Reading a nanobody's interface with the toxin HicA

The starting design is a 121-residue nanobody (VHH) modelled against the toxin HicA from Peptoniphilaceae. All structures and binding outcomes here are computed predictions, not measurements.

Target sequence, possibly one domain of the protein: MTKKDKLIKDFRSASAKNKSYKDLVKLAGYLDLKIQQGQGSRFKIFDAKNRKLLELHKKSEDQNFREYEIKYIREMLDKLGV

Starting binder sequence: QVQLVESGGGMVQPGGSLRLSCAASGFTYKNLLDSWVRRAPGKGPEWVSYINLQTGTIDYADSVKGRFTISRDNAKNTLYLQMNSLKPEDTALYYCARWEVNDSLEWREIWGQGTQVTVSS

Numbering runs sequentially along each chain and follows no antibody scheme. The binder surrounds the target's loop residue D32 with L33 from CDR1 and Y50, N52 and T57 from CDR2. Nearby, binder Q54 and T55 rest on target G29 and Y30, at the end of a helix, while binder W47 and D59 meet target K49.

From the binder's CDR3, W99 lies along the target strand carrying K34 and I35, and E109 forms a salt bridge with that lysine. Binder L105 and W107 lean on the target helix around V25.

Problem: Explain what L33R, in CDR1, does to the binding of the nanobody.

Solution: It is predicted to impair binding severely. Binder L33 fits against target D32 and A48, whereas the arginine variant cannot be placed reliably on the target. A positive charge might seem to suit D32, but the long, charged side chain probably fits this spot poorly. The starting sequence remains the working design.

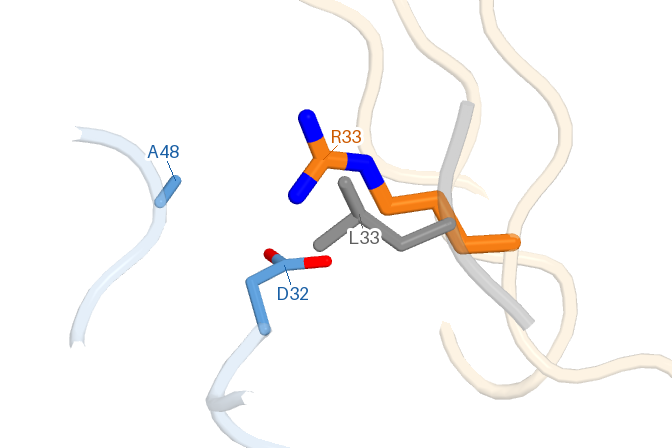
L33R beside target D32 and A48, with the old side chain in gray, the new one in orange and target residues in blue. In every panel, a dashed line is a polar contact in that particular model; only those that persist from model to model count as bonds in the text.

Problem: Will L33N let the binder engage the target more strongly?

Solution: No, far less strongly, according to the prediction. Again no dependable binding arrangement emerges. Asparagine is close to leucine in size but polar, which suggests that the contact with target D32 and A48 depends on a nonpolar surface as well as on fit. The binder keeps L33.

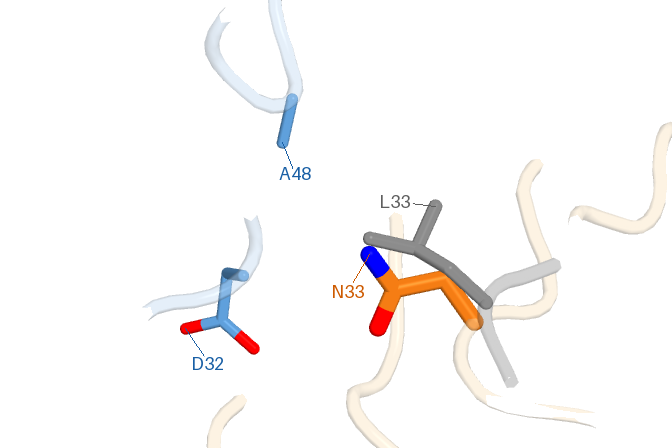
L33N with target D32 and A48.

Problem: Would you expect S104T, in CDR3, to destabilise the binder–target complex?

Solution: No, predicted stability stays about the same. Serine and threonine both merely graze target E61, so the added methyl group seems to have little to act on. S104 stays.

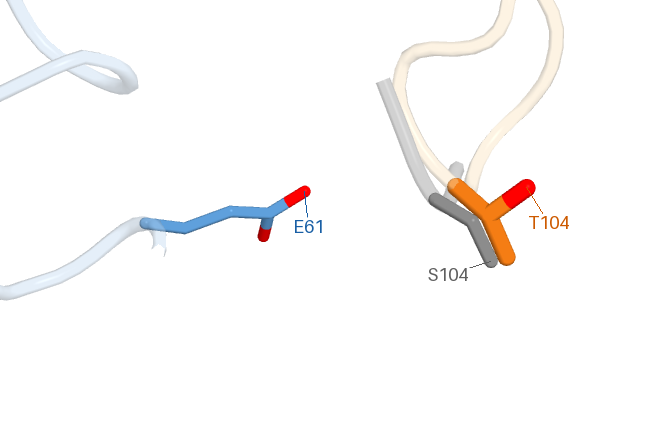
S104T near target E61.

Problem: Can you tell me whether binding gets worse or better with W107F, in CDR3?

Solution: Better, the prediction says. Phenylalanine rests on target V25 and I35 just as tryptophan does, while binder W99 loses its contact with target Q36. The smaller ring may sit more comfortably on this hydrophobic patch between helix and strand, although the contacts alone do not explain the gain. W107F enters the working design.

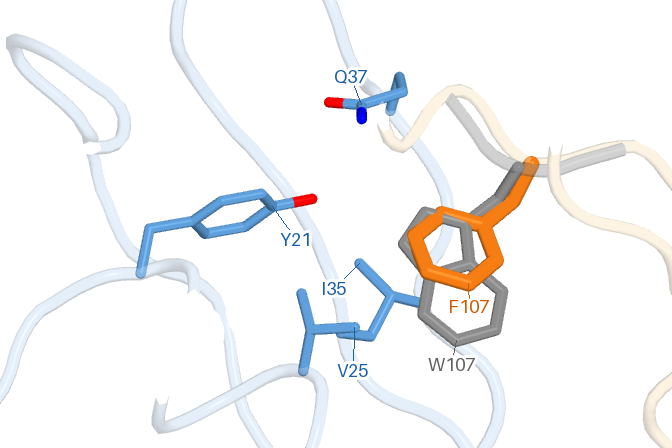
W107F among target Y21, V25, I35 and Q37.

Problem: Predict the consequence of S35G, in CDR1, for target engagement.

Solution: Weaker engagement is predicted. Binder S35 brushes target A48, and glycine makes no lasting contact. So faint a touch hardly accounts for the result, but removing the side chain might also loosen the binder's own structure beneath the interface. S35 is retained.

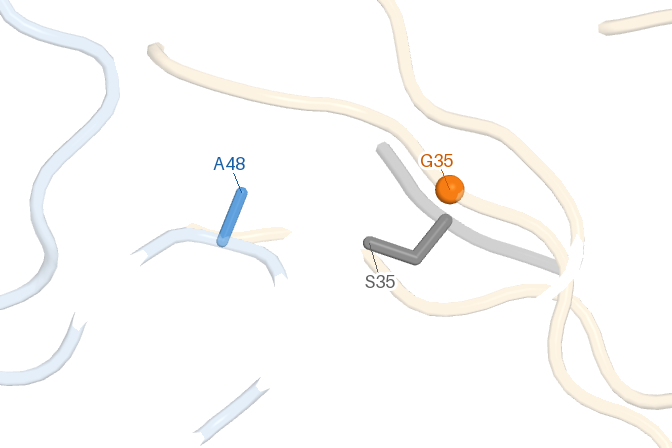
S35G near target A48.

Problem: Is Q54I, in CDR2, expected to be affinity-enhancing or affinity-reducing?

Solution: It is expected to be enhancing. In the working design, Q54 now only skims target G29, whereas isoleucine settles against both G29 and Y30. A branched nonpolar side chain plausibly suits the surface offered by a glycine and a tyrosine. The gain comes even though binder T57 loses its packing against target D32 and the backbone of binder L105 loses a hydrogen bond to target Q37. Q54I is carried forward.

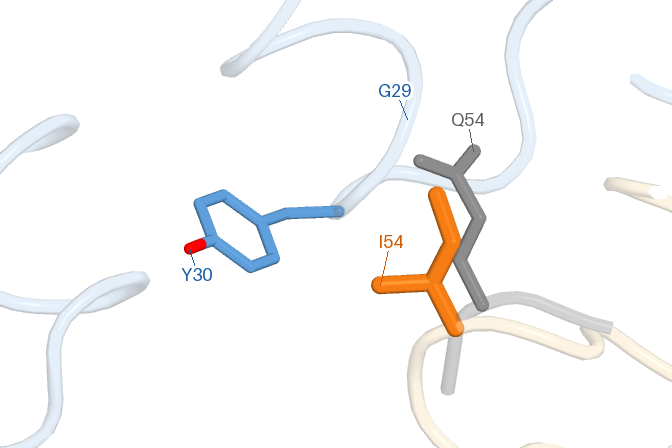
Q54I beside target G29 and Y30.

Problem: Explain what Y50N in CDR2 and E109Y in CDR3 together do to binding.

Solution: They greatly impair predicted binding. Binder Y50 hydrogen-bonds to target D32 and covers D32 and A48, which the shorter asparagine scarcely reaches. At binder position 109, tyrosine trades the salt bridge to target K34 for a hydrogen bond and packing. Binder L33 also slips off target A48. Either edit could be costly, and their effects cannot be separated. Neither is kept.

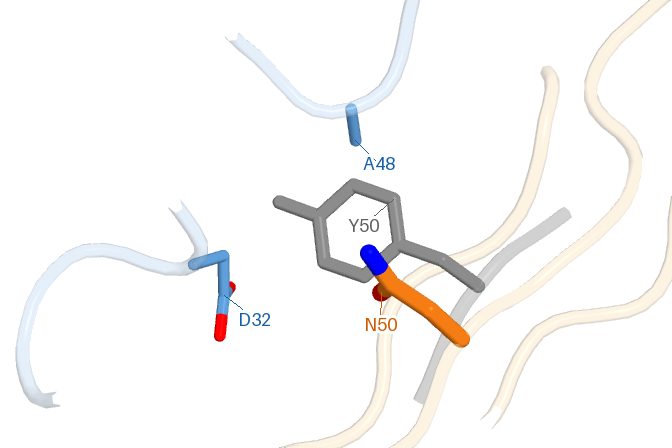
Y50N with target D32 and A48.

Problem: Will N52R, in CDR2, let the binder engage the target more strongly?

Solution: No, modelled engagement is much weaker. Binder N52 hydrogen-bonds to both target D32 and the backbone of target G29, and the arginine variant has no trustworthy placement. A short amide apparently fits between these partners in a way that arginine cannot, despite a charge opposite to that of D32. N52 stays.

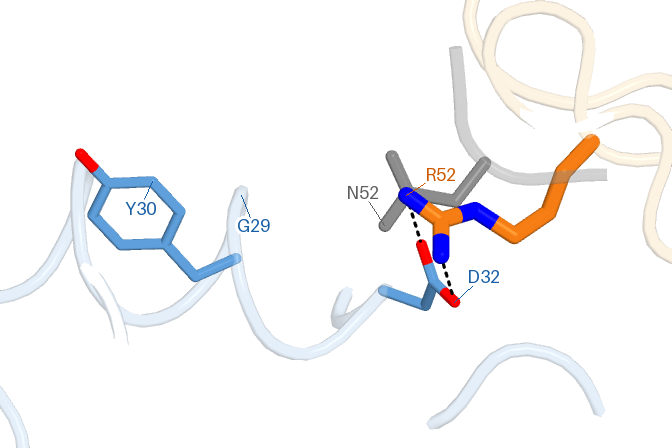
N52R with target G29, Y30 and D32.

Problem: Would you expect L105H, in CDR3, to destabilise the complex?

Solution: Yes, the complex is predicted to be less stable. In the working design, L105 makes only glancing contact with target K22. Histidine instead lies against target E61 and hydrogen-bonds to it. These contacts do not explain the loss, though an exposed hydrogen bond often earns little because water competes for both partners. L105 is retained.

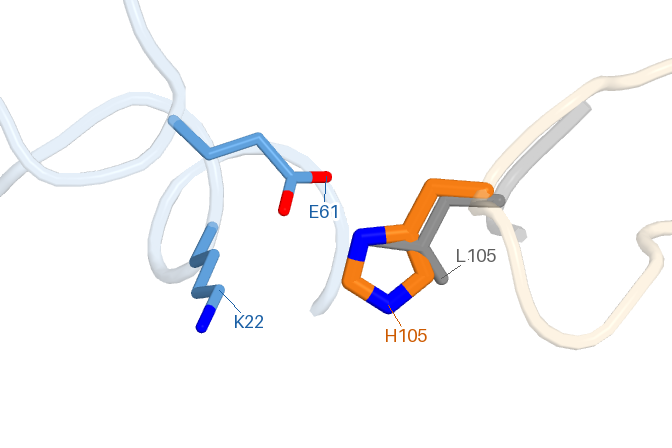
L105H with target K22 and E61.

Problem: Does binding get worse or better with the T57A variant, in CDR2?

Solution: Neither, by the prediction. T57 has only a marginal contact with target D32 in the working design, and so does alanine. Threonine's hydroxyl and methyl groups therefore seem to contribute little here. The working design keeps T57.

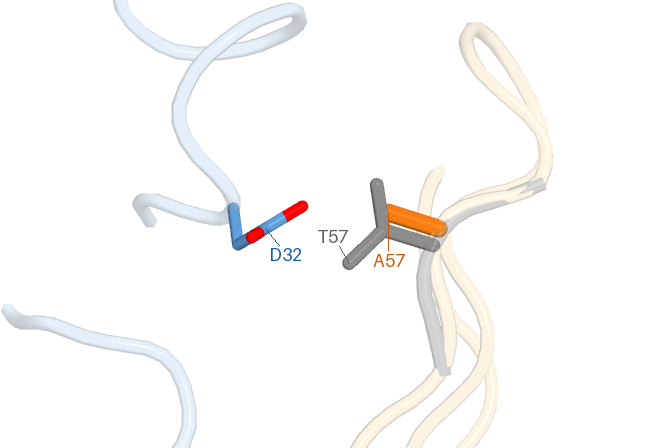
T57A near target D32.

Problem: Predict the consequence of L53P in CDR2, combined with W99Y in CDR3, for target engagement.

Solution: Much weaker engagement is predicted. Before the edits, binder L53 has no consistent target contact and W99 lies on target K34 and I35. Afterwards, the binder has no reliable position on the target. Proline restricts the backbone and could distort the loop next to binder N52, but this pair alone cannot show which edit is responsible. Both are set aside.

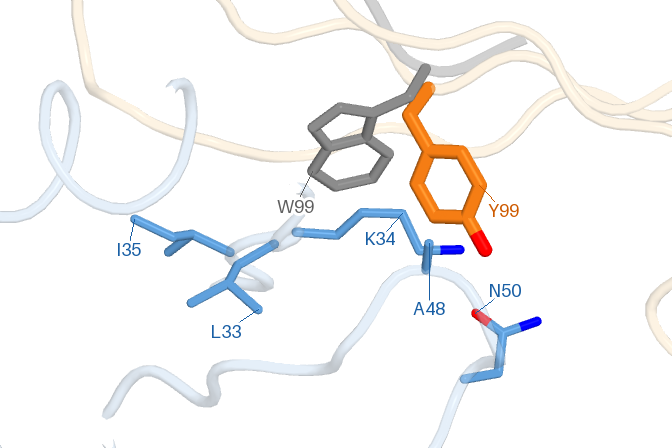
W99Y, with the variant laid onto the earlier design's pose, near target L33, K34, I35, A48 and N50.

Problem: Is the pairing of L33E in CDR1 with E109R in CDR3 expected to enhance or reduce affinity?

Solution: It is expected to reduce it sharply, and no convincing complex is obtained. L33E would put a negative charge where leucine meets target D32, and E109R would replace the salt bridge to target K34 with two facing positive charges. Repulsion is plausible at both sites, though the share of each is unknown. The working design is unchanged.

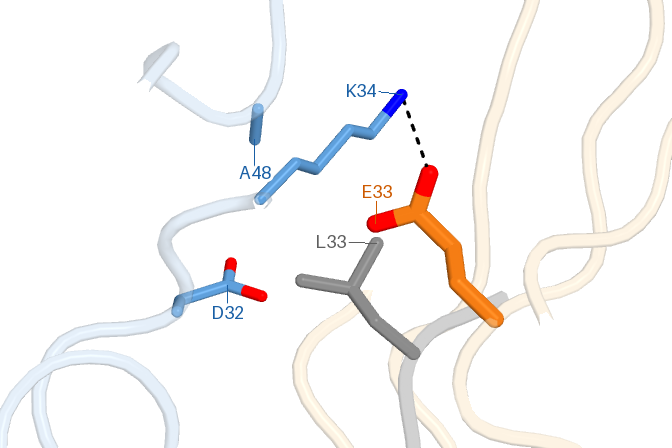
L33E with target D32, K34 and A48.

Problem: Explain what D59E, in CDR2, does to binding.

Solution: It leaves predicted binding essentially unchanged. Although binder D59 pairs with target K49 in the starting model, it has no persistent contact in the working design, and the longer glutamate gains none. D59 stays.

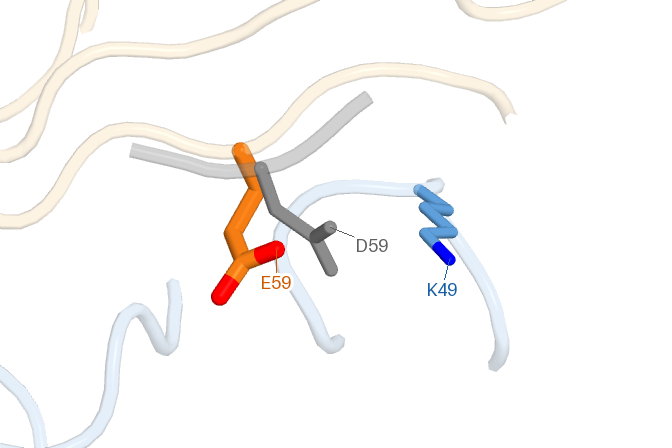
D59E and target K49.

Problem: Will N52Y let the binder hold the target more strongly?

Solution: No, less strongly in the prediction. Tyrosine gives up asparagine's hydrogen bonds to target G29 and D32, bonds to the backbone of target A28 and L33, and presses against target G29, D32 and L33. Its neighbours rearrange too. Binder L33 and Y50 lose their hold on target D32, Y50 picks up target K49, and binder T55 now touches and hydrogen-bonds to D32. The new contacts apparently do not make up for the original network, so N52 is kept.

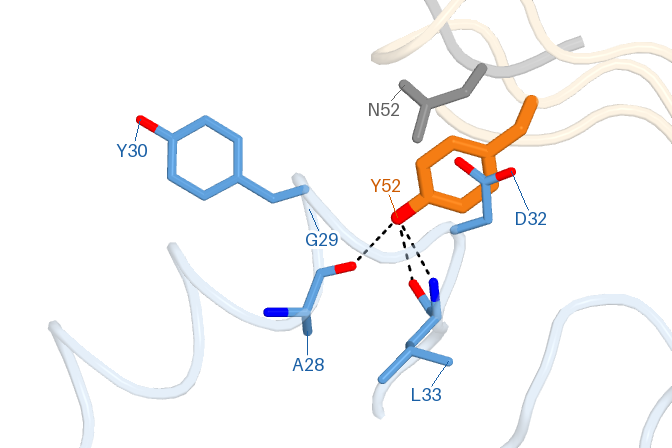
N52Y among target A28, G29, Y30, D32 and L33.

Problem: Would you expect T55R, in CDR2, to destabilise the complex?

Solution: Yes, computed stability falls steeply. Arginine keeps threonine's contact with target Y30 and adds a hydrogen bond to its backbone, but brings a positive charge close to target K4. Binder L33 comes away from target D32 and A48, and binder N52 loses its bond to the backbone of target G29. Charge repulsion may be pushing the central contacts out of place. The edit is dropped.

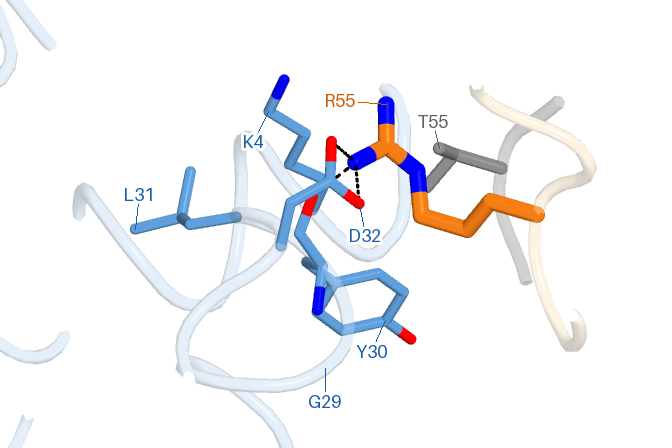
T55R with target K4, G29, Y30, L31 and D32.

Problem: Can you tell me, please, whether binding gets worse or better with T55M?

Solution: Most likely neither, as predicted binding is about the same. Methionine maintains the contact with target Y30 and also lies against target K4. That a long, neutral side chain is tolerated suggests arginine's difficulty is more its charge than its length. T55 remains.

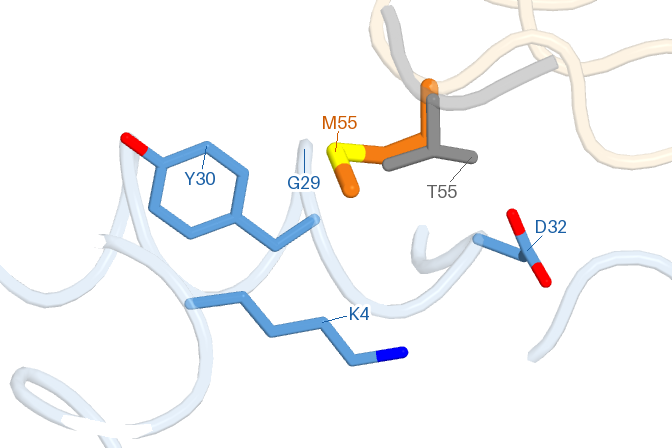
T55M with target K4, G29, Y30 and D32.

Problem: Predict the consequence of N31D in CDR1, together with W99Y in CDR3, for target engagement.

Solution: Stronger engagement is predicted. Tyrosine preserves tryptophan's packing against target K34 and I35 and adds a hydrogen bond to the I35 backbone, while binder E109 gains packing against K34. Binder position 31 has no regular target contact with either side chain. The contacts point towards W99Y, but neither edit is tested alone, and N31D could act through charge or loop shape. The result also makes L53P the likelier cause of the earlier pair's loss. N31D and W99Y both join the working design.

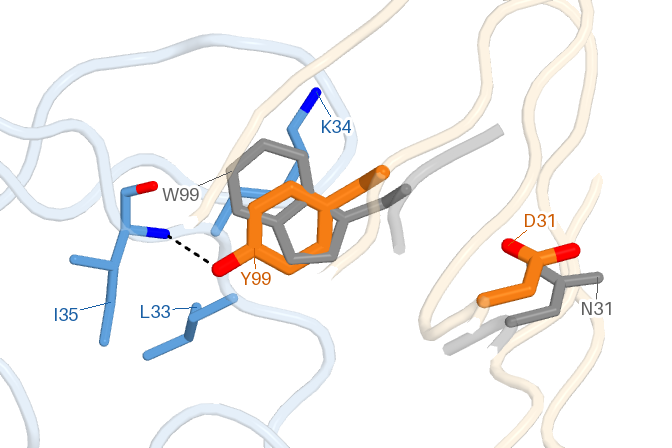
W99Y and N31D, with target L33, K34 and I35.

The best design overall carries N31D, Q54I, W99Y and W107F. It is predicted to bind far better than the start, and its interface is modelled with confidence.

Final binder sequence: QVQLVESGGGMVQPGGSLRLSCAASGFTYKDLLDSWVRRAPGKGPEWVSYINLITGTIDYADSVKGRFTISRDNAKNTLYLQMNSLKPEDTALYYCARYEVNDSLEFREIWGQGTQVTVSS

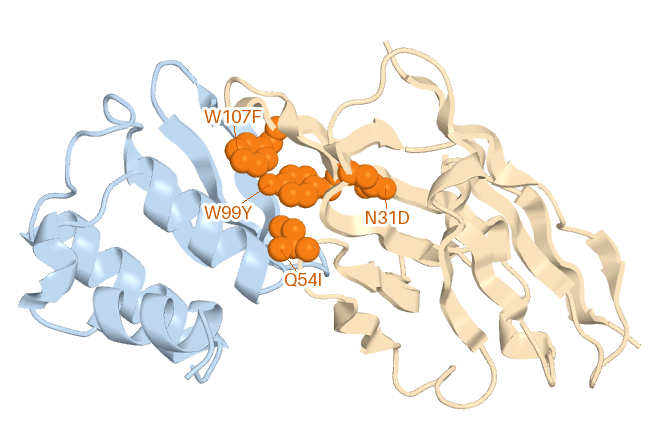
The whole final complex, with the target in pale blue, the binder in pale orange and the side chains that differ from the start as orange spheres.

The predictions favor a binder that fits closely around target D32 with uncharged side chains. Binder L33 supplies nonpolar packing against target D32 and A48, Y50 adds a ring and a hydrogen bond, and the small amide of N52 links D32 to the target's G29 backbone. Beside them, a branched hydrophobic residue at binder position 54 suits target G29, and a neutral one at 55 suits target Y30. Framework W47 rests on target K49, though no variant tests it.

In CDR3, the predictions favor phenylalanine at 107 over target V25 and I35. They also favor tyrosine at 99 along target K34 and I35 and glutamate at 109 opposite K34, although the evidence for these two comes from paired edits. Binder positions 57, 59 and 104 tolerate the modest edits tried.

The predictions argue against polar or charged residues at binder position 33, bulky ones at 52, a positive charge at 55, glycine at 35, histidine at 105 and, less certainly, proline at 53. On this target, extra hydrogen bonds are not predicted to help when they come at the expense of the fit around D32.